Researcher: The target is a neurotransmitter-gated ion-channel ligand-binding domain-containing protein from Onchocercidae, possibly just one domain of it. The site consists mostly of beta strands and loops.

Its sequence is: MLSDREIVDNLLRNYRFPDSSDNVTVAVHISIDRILNDMEHECNFWLTIRQKWVEKRLVYEKERPNGAHIRLRSSSYIWNPLITILNALEIRLIGKEEVELHSNGMVELTQRFINFFGLNILHNLQIF

The starting 64-residue minibinder is: MADADVDVEVDDGDADVDVDDDDDGSVTVTIVITGDAADIRIAIRRLDADTLDVTILYTQRPAR

In silico complex, binder last:
């Protein structure tokens, strides 16, 4: 039975990001958690963003028959969707991101952000 | 902040969207998107003292 490190090293050796010939289906769960609004001139939200997709190049069922998942130290090793939060004054990642790799190639990425918003300023709101 | 209205737009591709209000006052949006390279943009706008407007845009971008 290979270790987590041995499996990850094998998977990443020839890993390439998806390109235009690949289709990826992503489930995105966004939880908008409100915090106290008794602070004057400040509107702070906690966002939890969880993304799930199957990466065909990261399947390791044959190397690990018991199906145990692997936690990666960082999402930087693998392709993931780009998320941008518009019109926030400041965005900070809370704690560490959580990256789980499942033996069937399913990746689960969880990130928690705190966002600082000012009052709605009409002239600077744009949707891209 | 009492209410949130959620709009989701998908530029180029297939998306299924589900929006749930949770019992703790949070809002959960589930988006299932099929395509290459995702760009998810979230705009939260305060309409008035009691209302948030949340716009979520998903755009598949060509590599560049």
């Amino acid at each position: 039975m290979l270790s987590d490190r041995e499996i990850v090293d094998n998977l990443l050796r020839n890993y390439r990001f998806p390109d235009s010939s690949d289709n990826v289906t992503v489930a995105v769960h966004i939880s908008i958690d409100r915090i106290l609004n008794d602070m004057e001139h400040e509107c702070n939200f906690w966002l939890t963003i969880r993304q799930k997709w199957v990466e065909k190049r990261l399947v390791y069922e044959k190397e690990r028959p018991n199906g145990a998942h692997i936690r990666l130290r960082s999402s930087s090793y693998i392709w993931n969707p780009l998320i941008t939060i518009l019109n926030a004054l400041e965005i900070r990642l809370i704690g560490k991101e959580e990256v789980e790799l499942h033996s069937n190639g399913m990746v689960e990425l969880t990130q928690r952000f705190i966002n600082f918003f000012g009052l709605n300023i009409l002239h600077n709101l744009q949707i891209f | 902040m009492a209410d949130a209205d959620v709009d989701v737009e998908v530029d180029d591709g297939d998306a299924d969207v589900d929006v749930d209000d949770d019992d703790d006052g949070s809002v959960t949006v589930t988006i299932v998107i099929t395509g290459d390279a995702a760009d998810i943009r979230i705009a939260i706008r305060r309409l008035d003292a009691d209302t948030l407007d949340v716009t979520i845009l998903y755009t598949q971008r060509p590599a560049r």

How do they meet?

Modeller: All structures and binding changes here are computed, with none measured in the lab. The binder's third strand pairs through backbone hydrogen bonds with target Val24 to Ile32, and its fourth with target Leu82 to Leu86. Its fifth strand adds hydrophobic contacts. Each variant is compared with the incumbent, the best design so far.

Researcher: What does I33Y do in the third strand?

Modeller: It is predicted to boost binding and becomes the incumbent. Tyrosine keeps isoleucine's backbone hydrogen bond to target Val26 and also packs against that residue, suggesting that the ring covers this hydrophobic patch better. The pose shifts, bringing binder Thr34 against target Asn23 and binder Leu52 against target Cys43.

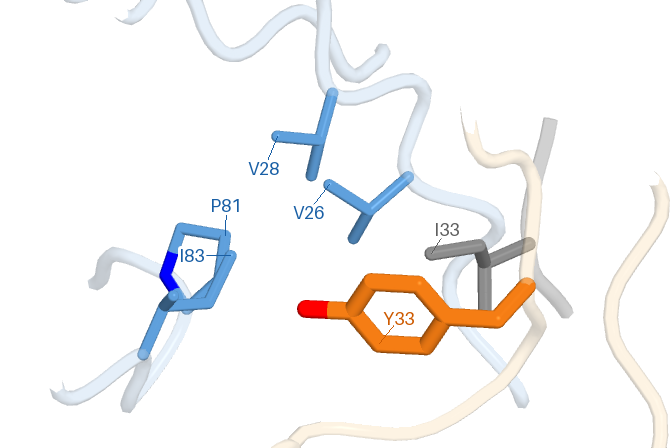
I33Y, with the old side chain gray, the new one orange, and target Val26, Val28, Pro81 and Ile83 blue. Dashes in these pictures mark polar contacts in a single prediction; some don't hold up in repeat predictions, and the text doesn't count them.

Researcher: And T28D, on the same strand?

Modeller: It ranks lower. Threonine only grazes target Ile30 and Ser31, whereas aspartate hydrogen-bonds to Ser31 and leans on target His29. However, binder Thr30 loses its packing against that histidine. This loss, or aspartate's poor fit to strands, may outweigh the gains.

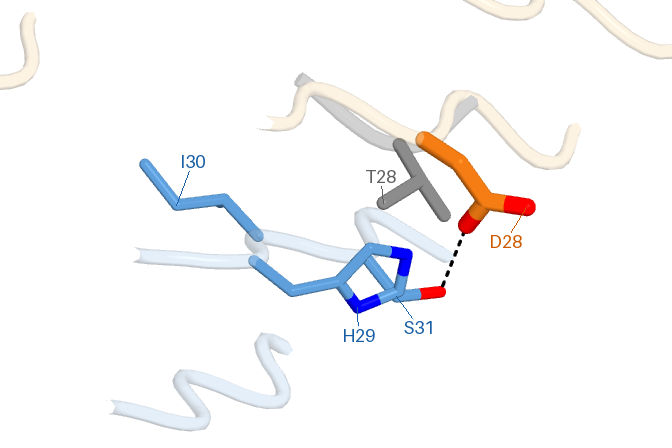
T28D beside target His29, Ile30 and Ser31.

Researcher: What about I44L, in the fourth strand?

Modeller: Computed binding goes down. Leucine retains the contact with target Phe45 and adds Phe117, while binder Arg46 gains a salt bridge to target Asp38. Those gains don't explain the drop; perhaps the strand prefers isoleucine, which branches at the beta carbon.

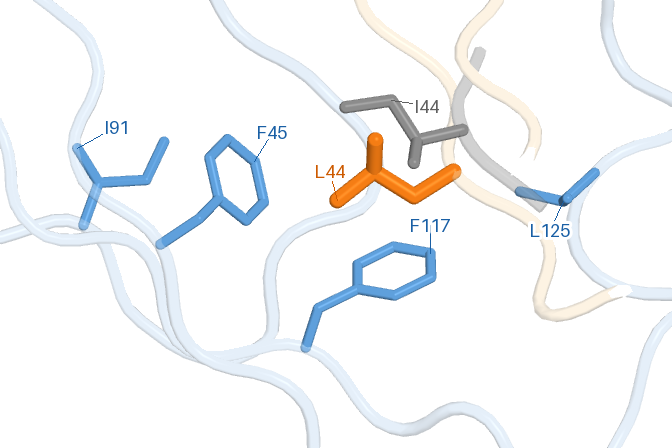
I44L with target Phe45, Ile91, Phe117 and Leu125.

Researcher: How does the loop mutation A49E fare?

Modeller: It is predicted to be advantageous and joins I33Y in the incumbent. Both alanine and glutamate merely brush target Cys43. Elsewhere, binder Ala43 and Ile44 gain packing against target Leu86 and Ile91, respectively, so the benefit may be indirect.

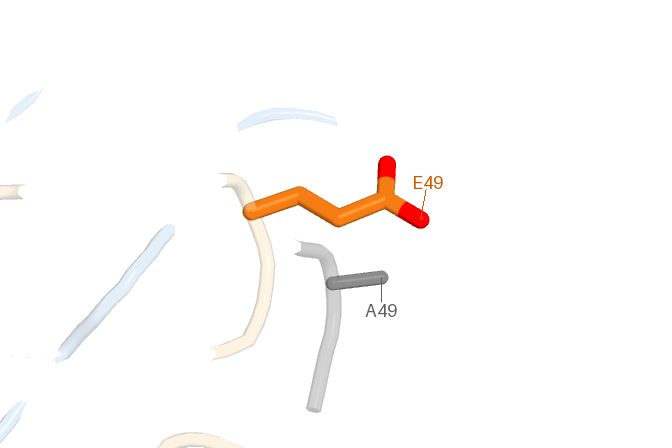
A49E, with no target residue close enough to draw.

Researcher: What happens with Y33V?

Modeller: It ranks far lower, so tyrosine stays. Where the incumbent packs and hydrogen-bonds at target Val26, this variant cannot be placed reliably. Valine suits strands, but is probably too small to replace the ring.

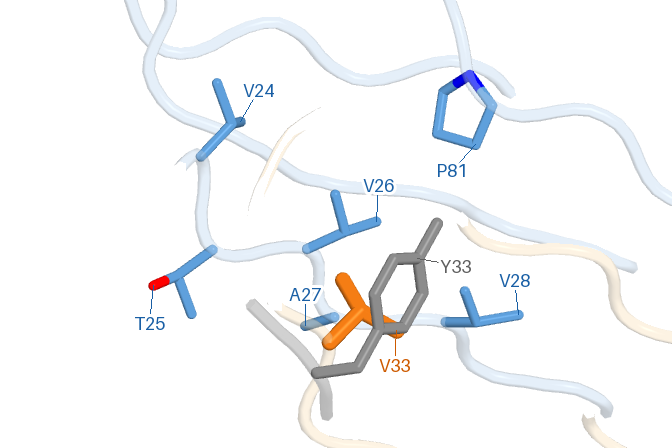
Y33V laid onto the earlier pose, with target Val24 through Val28 and Pro81.

Researcher: And T30L, in the third strand?

Modeller: It is predicted to diminish binding. Threonine both touches and hydrogen-bonds to target His29. Leucine touches His29 and neighbouring Ala27, but has no hydroxyl for that bond. The pose also shifts, costing contacts with target Ser20, Ile30 and Asp33, so a small polar residue seems a better fit.

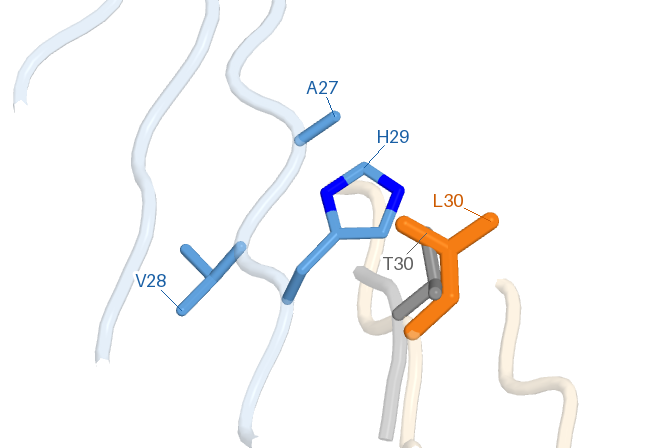
T30L beside target Ala27, Val28 and His29.

Researcher: What does I40V do in the fourth strand?

Modeller: Computed binding goes down sharply, and no dependable pose emerges. Isoleucine rests against target Val28 while its backbone pairs with target Thr84, linking both target segments. Valine is one carbon smaller and may not reach across.

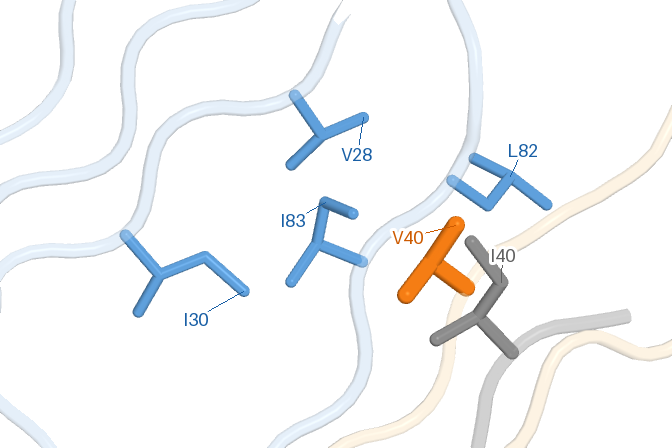
I40V with target Val28, Ile30, Leu82 and Ile83.

Researcher: How about T30Y?

Modeller: It is predicted to be severely damaging. The binder's placement is uncertain, so nothing can be said about what replaces threonine's hydrogen bond to target His29. Together with leucine's result, this suggests that bulk is unwelcome here.

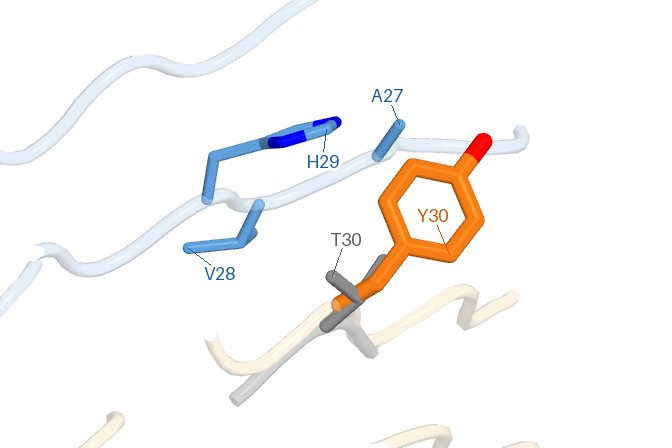
T30Y near target Ala27, Val28 and His29.

Researcher: And T28L?

Modeller: It ranks far lower, without a trustworthy pose. Threonine's faint contacts with target Ile30 and Ser31 don't explain that. Both leucine and aspartate remove beta branching, so threonine may be supporting the binder's own strand.

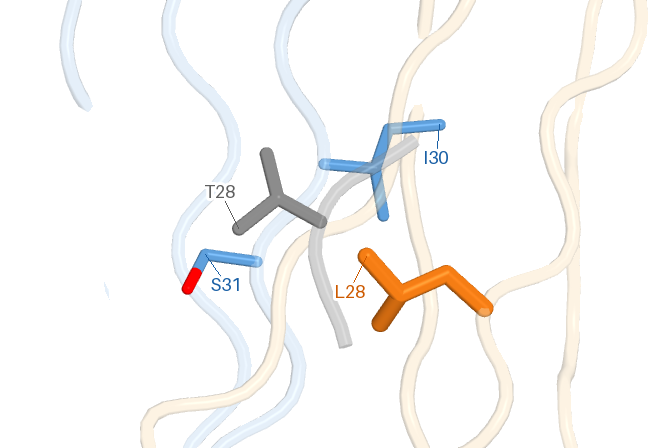
T28L laid onto the earlier pose, beside target Ile30 and Ser31.

Researcher: What comes of T34V, further along that strand?

Modeller: It is predicted to diminish binding greatly, leaving the docking unresolved. Threonine lies against target Asn23 and hydrogen-bonds to target Thr25. Valine has nearly the same shape but no hydroxyl, which points to the polar interaction as important.

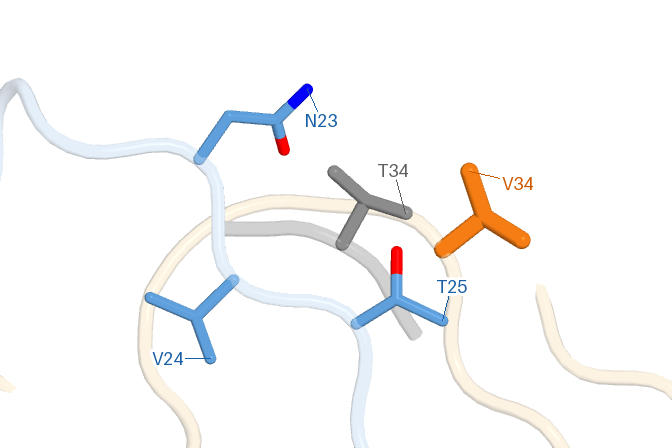
T34V with target Asn23, Val24 and Thr25.

Researcher: What about M1E, at the binder's amino terminus?

Modeller: Computed binding goes down steeply. Methionine packs against target Arg34 and Leu36, while glutamate finds no lasting contact, despite a charge opposite to arginine's. The pose shifts, and contacts with target Ser20, Val28 and Asp33 disappear. Nonpolar packing appears more useful here than charge.

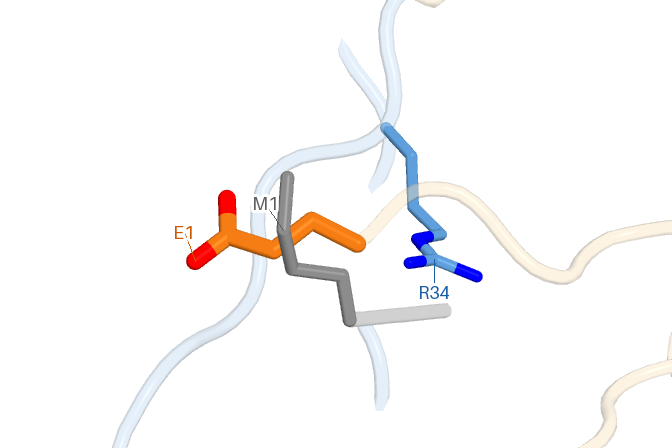
M1E near target Arg34, with the old binder laid onto the new pose.

Researcher: And I31V, in the middle of the third strand?

Modeller: It ranks far lower and has no convincing placement. Isoleucine pairs with target Val28 through its backbone, which valine could also do, so that contact offers no explanation. The missing carbon might support packing around the strand.

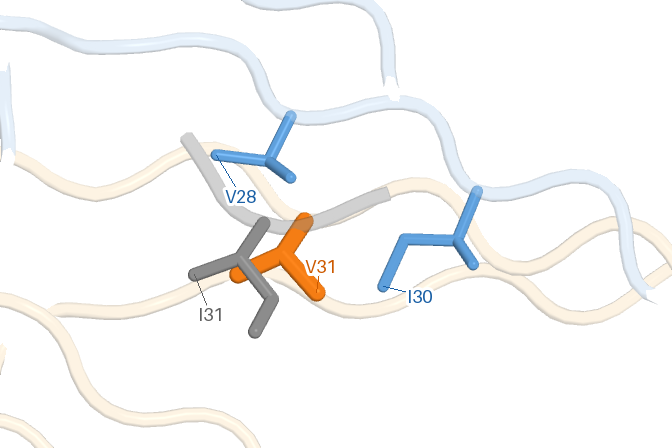
I31V beside target Val28 and Ile30.

Researcher: What does D36P do at that strand's end?

Modeller: It is predicted to boost binding greatly and enters the incumbent alongside I33Y and A49E. Aspartate touches target Asp19 and Ser20 and hydrogen-bonds to the latter's backbone; proline keeps only the Ser20 packing. As the pose shifts, binder Thr28, Tyr33 and Ala37 gain packing against target His29, Val24 and Trp79, respectively. Binder Ser26 loses its hydrogen bond to target Asp33, and binder Thr30 lets go of target His29. Proline may help by stiffening the entry into the loop and removing a negative charge near target Asp19.

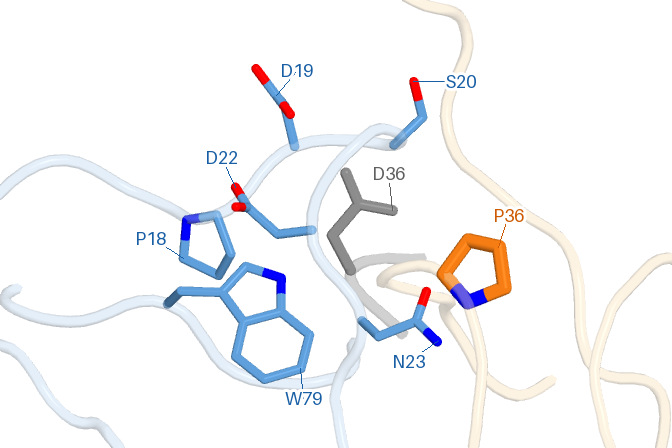
D36P with target residues including Asp19, Ser20, Asp22 and Trp79.

Researcher: How does Y33Q compare?

Modeller: It is predicted to be highly damaging, with no reliable pose. Tyrosine now packs against target Val24 while pairing with the backbone of Val26. Flexible, polar glutamine probably covers this patch poorly, consistent with the ring also outranking isoleucine and valine.

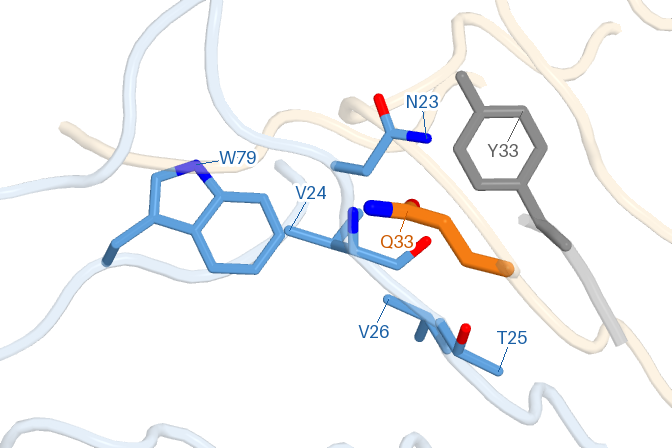
Y33Q laid onto the earlier pose, with target Asn23 through Val26 and Trp79.

Researcher: And A63P, in the binder's tail?

Modeller: It is predicted to be tolerated, ranking about level, and the incumbent stays. Alanine scarcely reaches target Ser20 and proline makes no persistent contact, so little seems to be at stake.

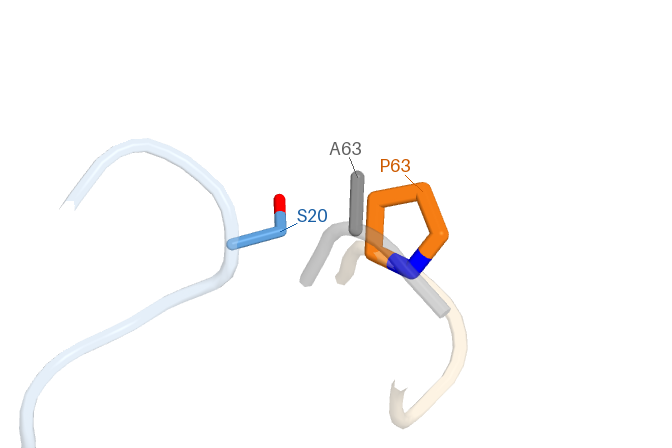
A63P near target Ser20.

Researcher: What about I44S?

Modeller: Computed binding goes down markedly. In this incumbent, isoleucine nestles against target Ile32, Phe45 and Leu47 and makes a backbone hydrogen bond to target Asn87. Serine touches only target Phe117, although binder Arg46 gains contact with target Leu119. A small polar side chain probably leaves the hydrophobic cluster unfilled, and leucine's result suggests shape matters too.

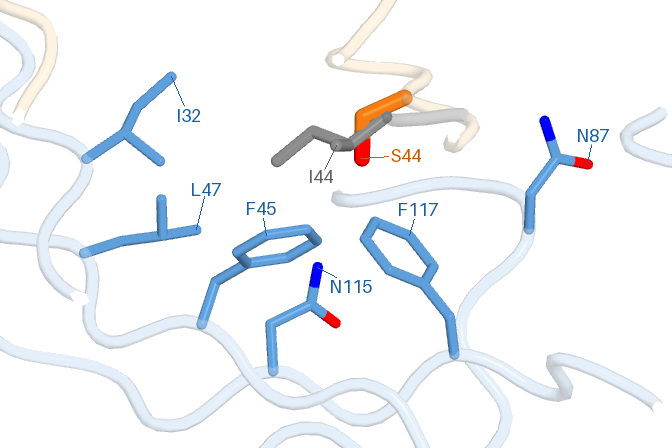
I44S with target residues including Ile32, Phe45, Leu47, Asn87 and Phe117.

Researcher: Which design is best overall?

Modeller: The one carrying I33Y, D36P and A49E, which ranks far higher than the start and has a confidently predicted interface.

Its sequence is: MADADVDVEVDDGDADVDVDDDDDGSVTVTIVYTGPAADIRIAIRRLDEDTLDVTILYTQRPAR

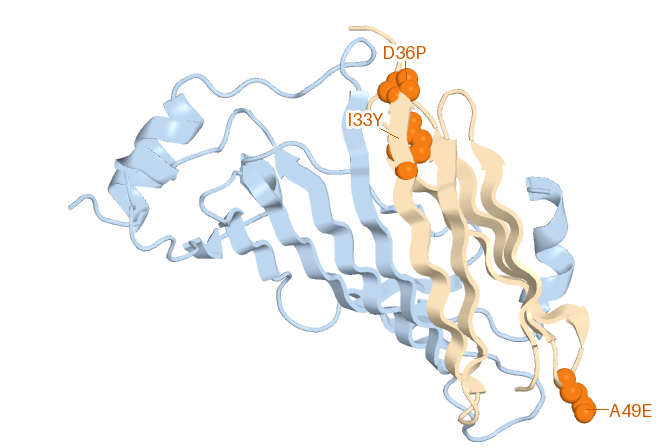
The final complex, with the target pale blue, the binder pale orange and side chains that differ from the start as orange spheres.

Researcher: What does this target want from a binder?

Modeller: The predictions favor two strands pairing with the target's backbone along Val24 to Ile32 and Leu82 to Leu86, supported by well-fitted hydrophobic side chains. On the binder, that means an aromatic ring at 33 against target Val24, isoleucine at 40 against target Val28, Pro81 and Ile83, and isoleucine at 44 in the cluster around target Phe45. They also favor binder Met1 against target Arg34, a hydroxyl at 34 for target Thr25, and proline at 36. Binder Thr28, Thr30, Ile31 and Glu49 are preferred too, for less certain reasons.

They argue against shrinking the hydrophobic residues or making them polar, adding bulk at 30, and giving up beta branching at 28 or 44, even when the replacement makes new contacts.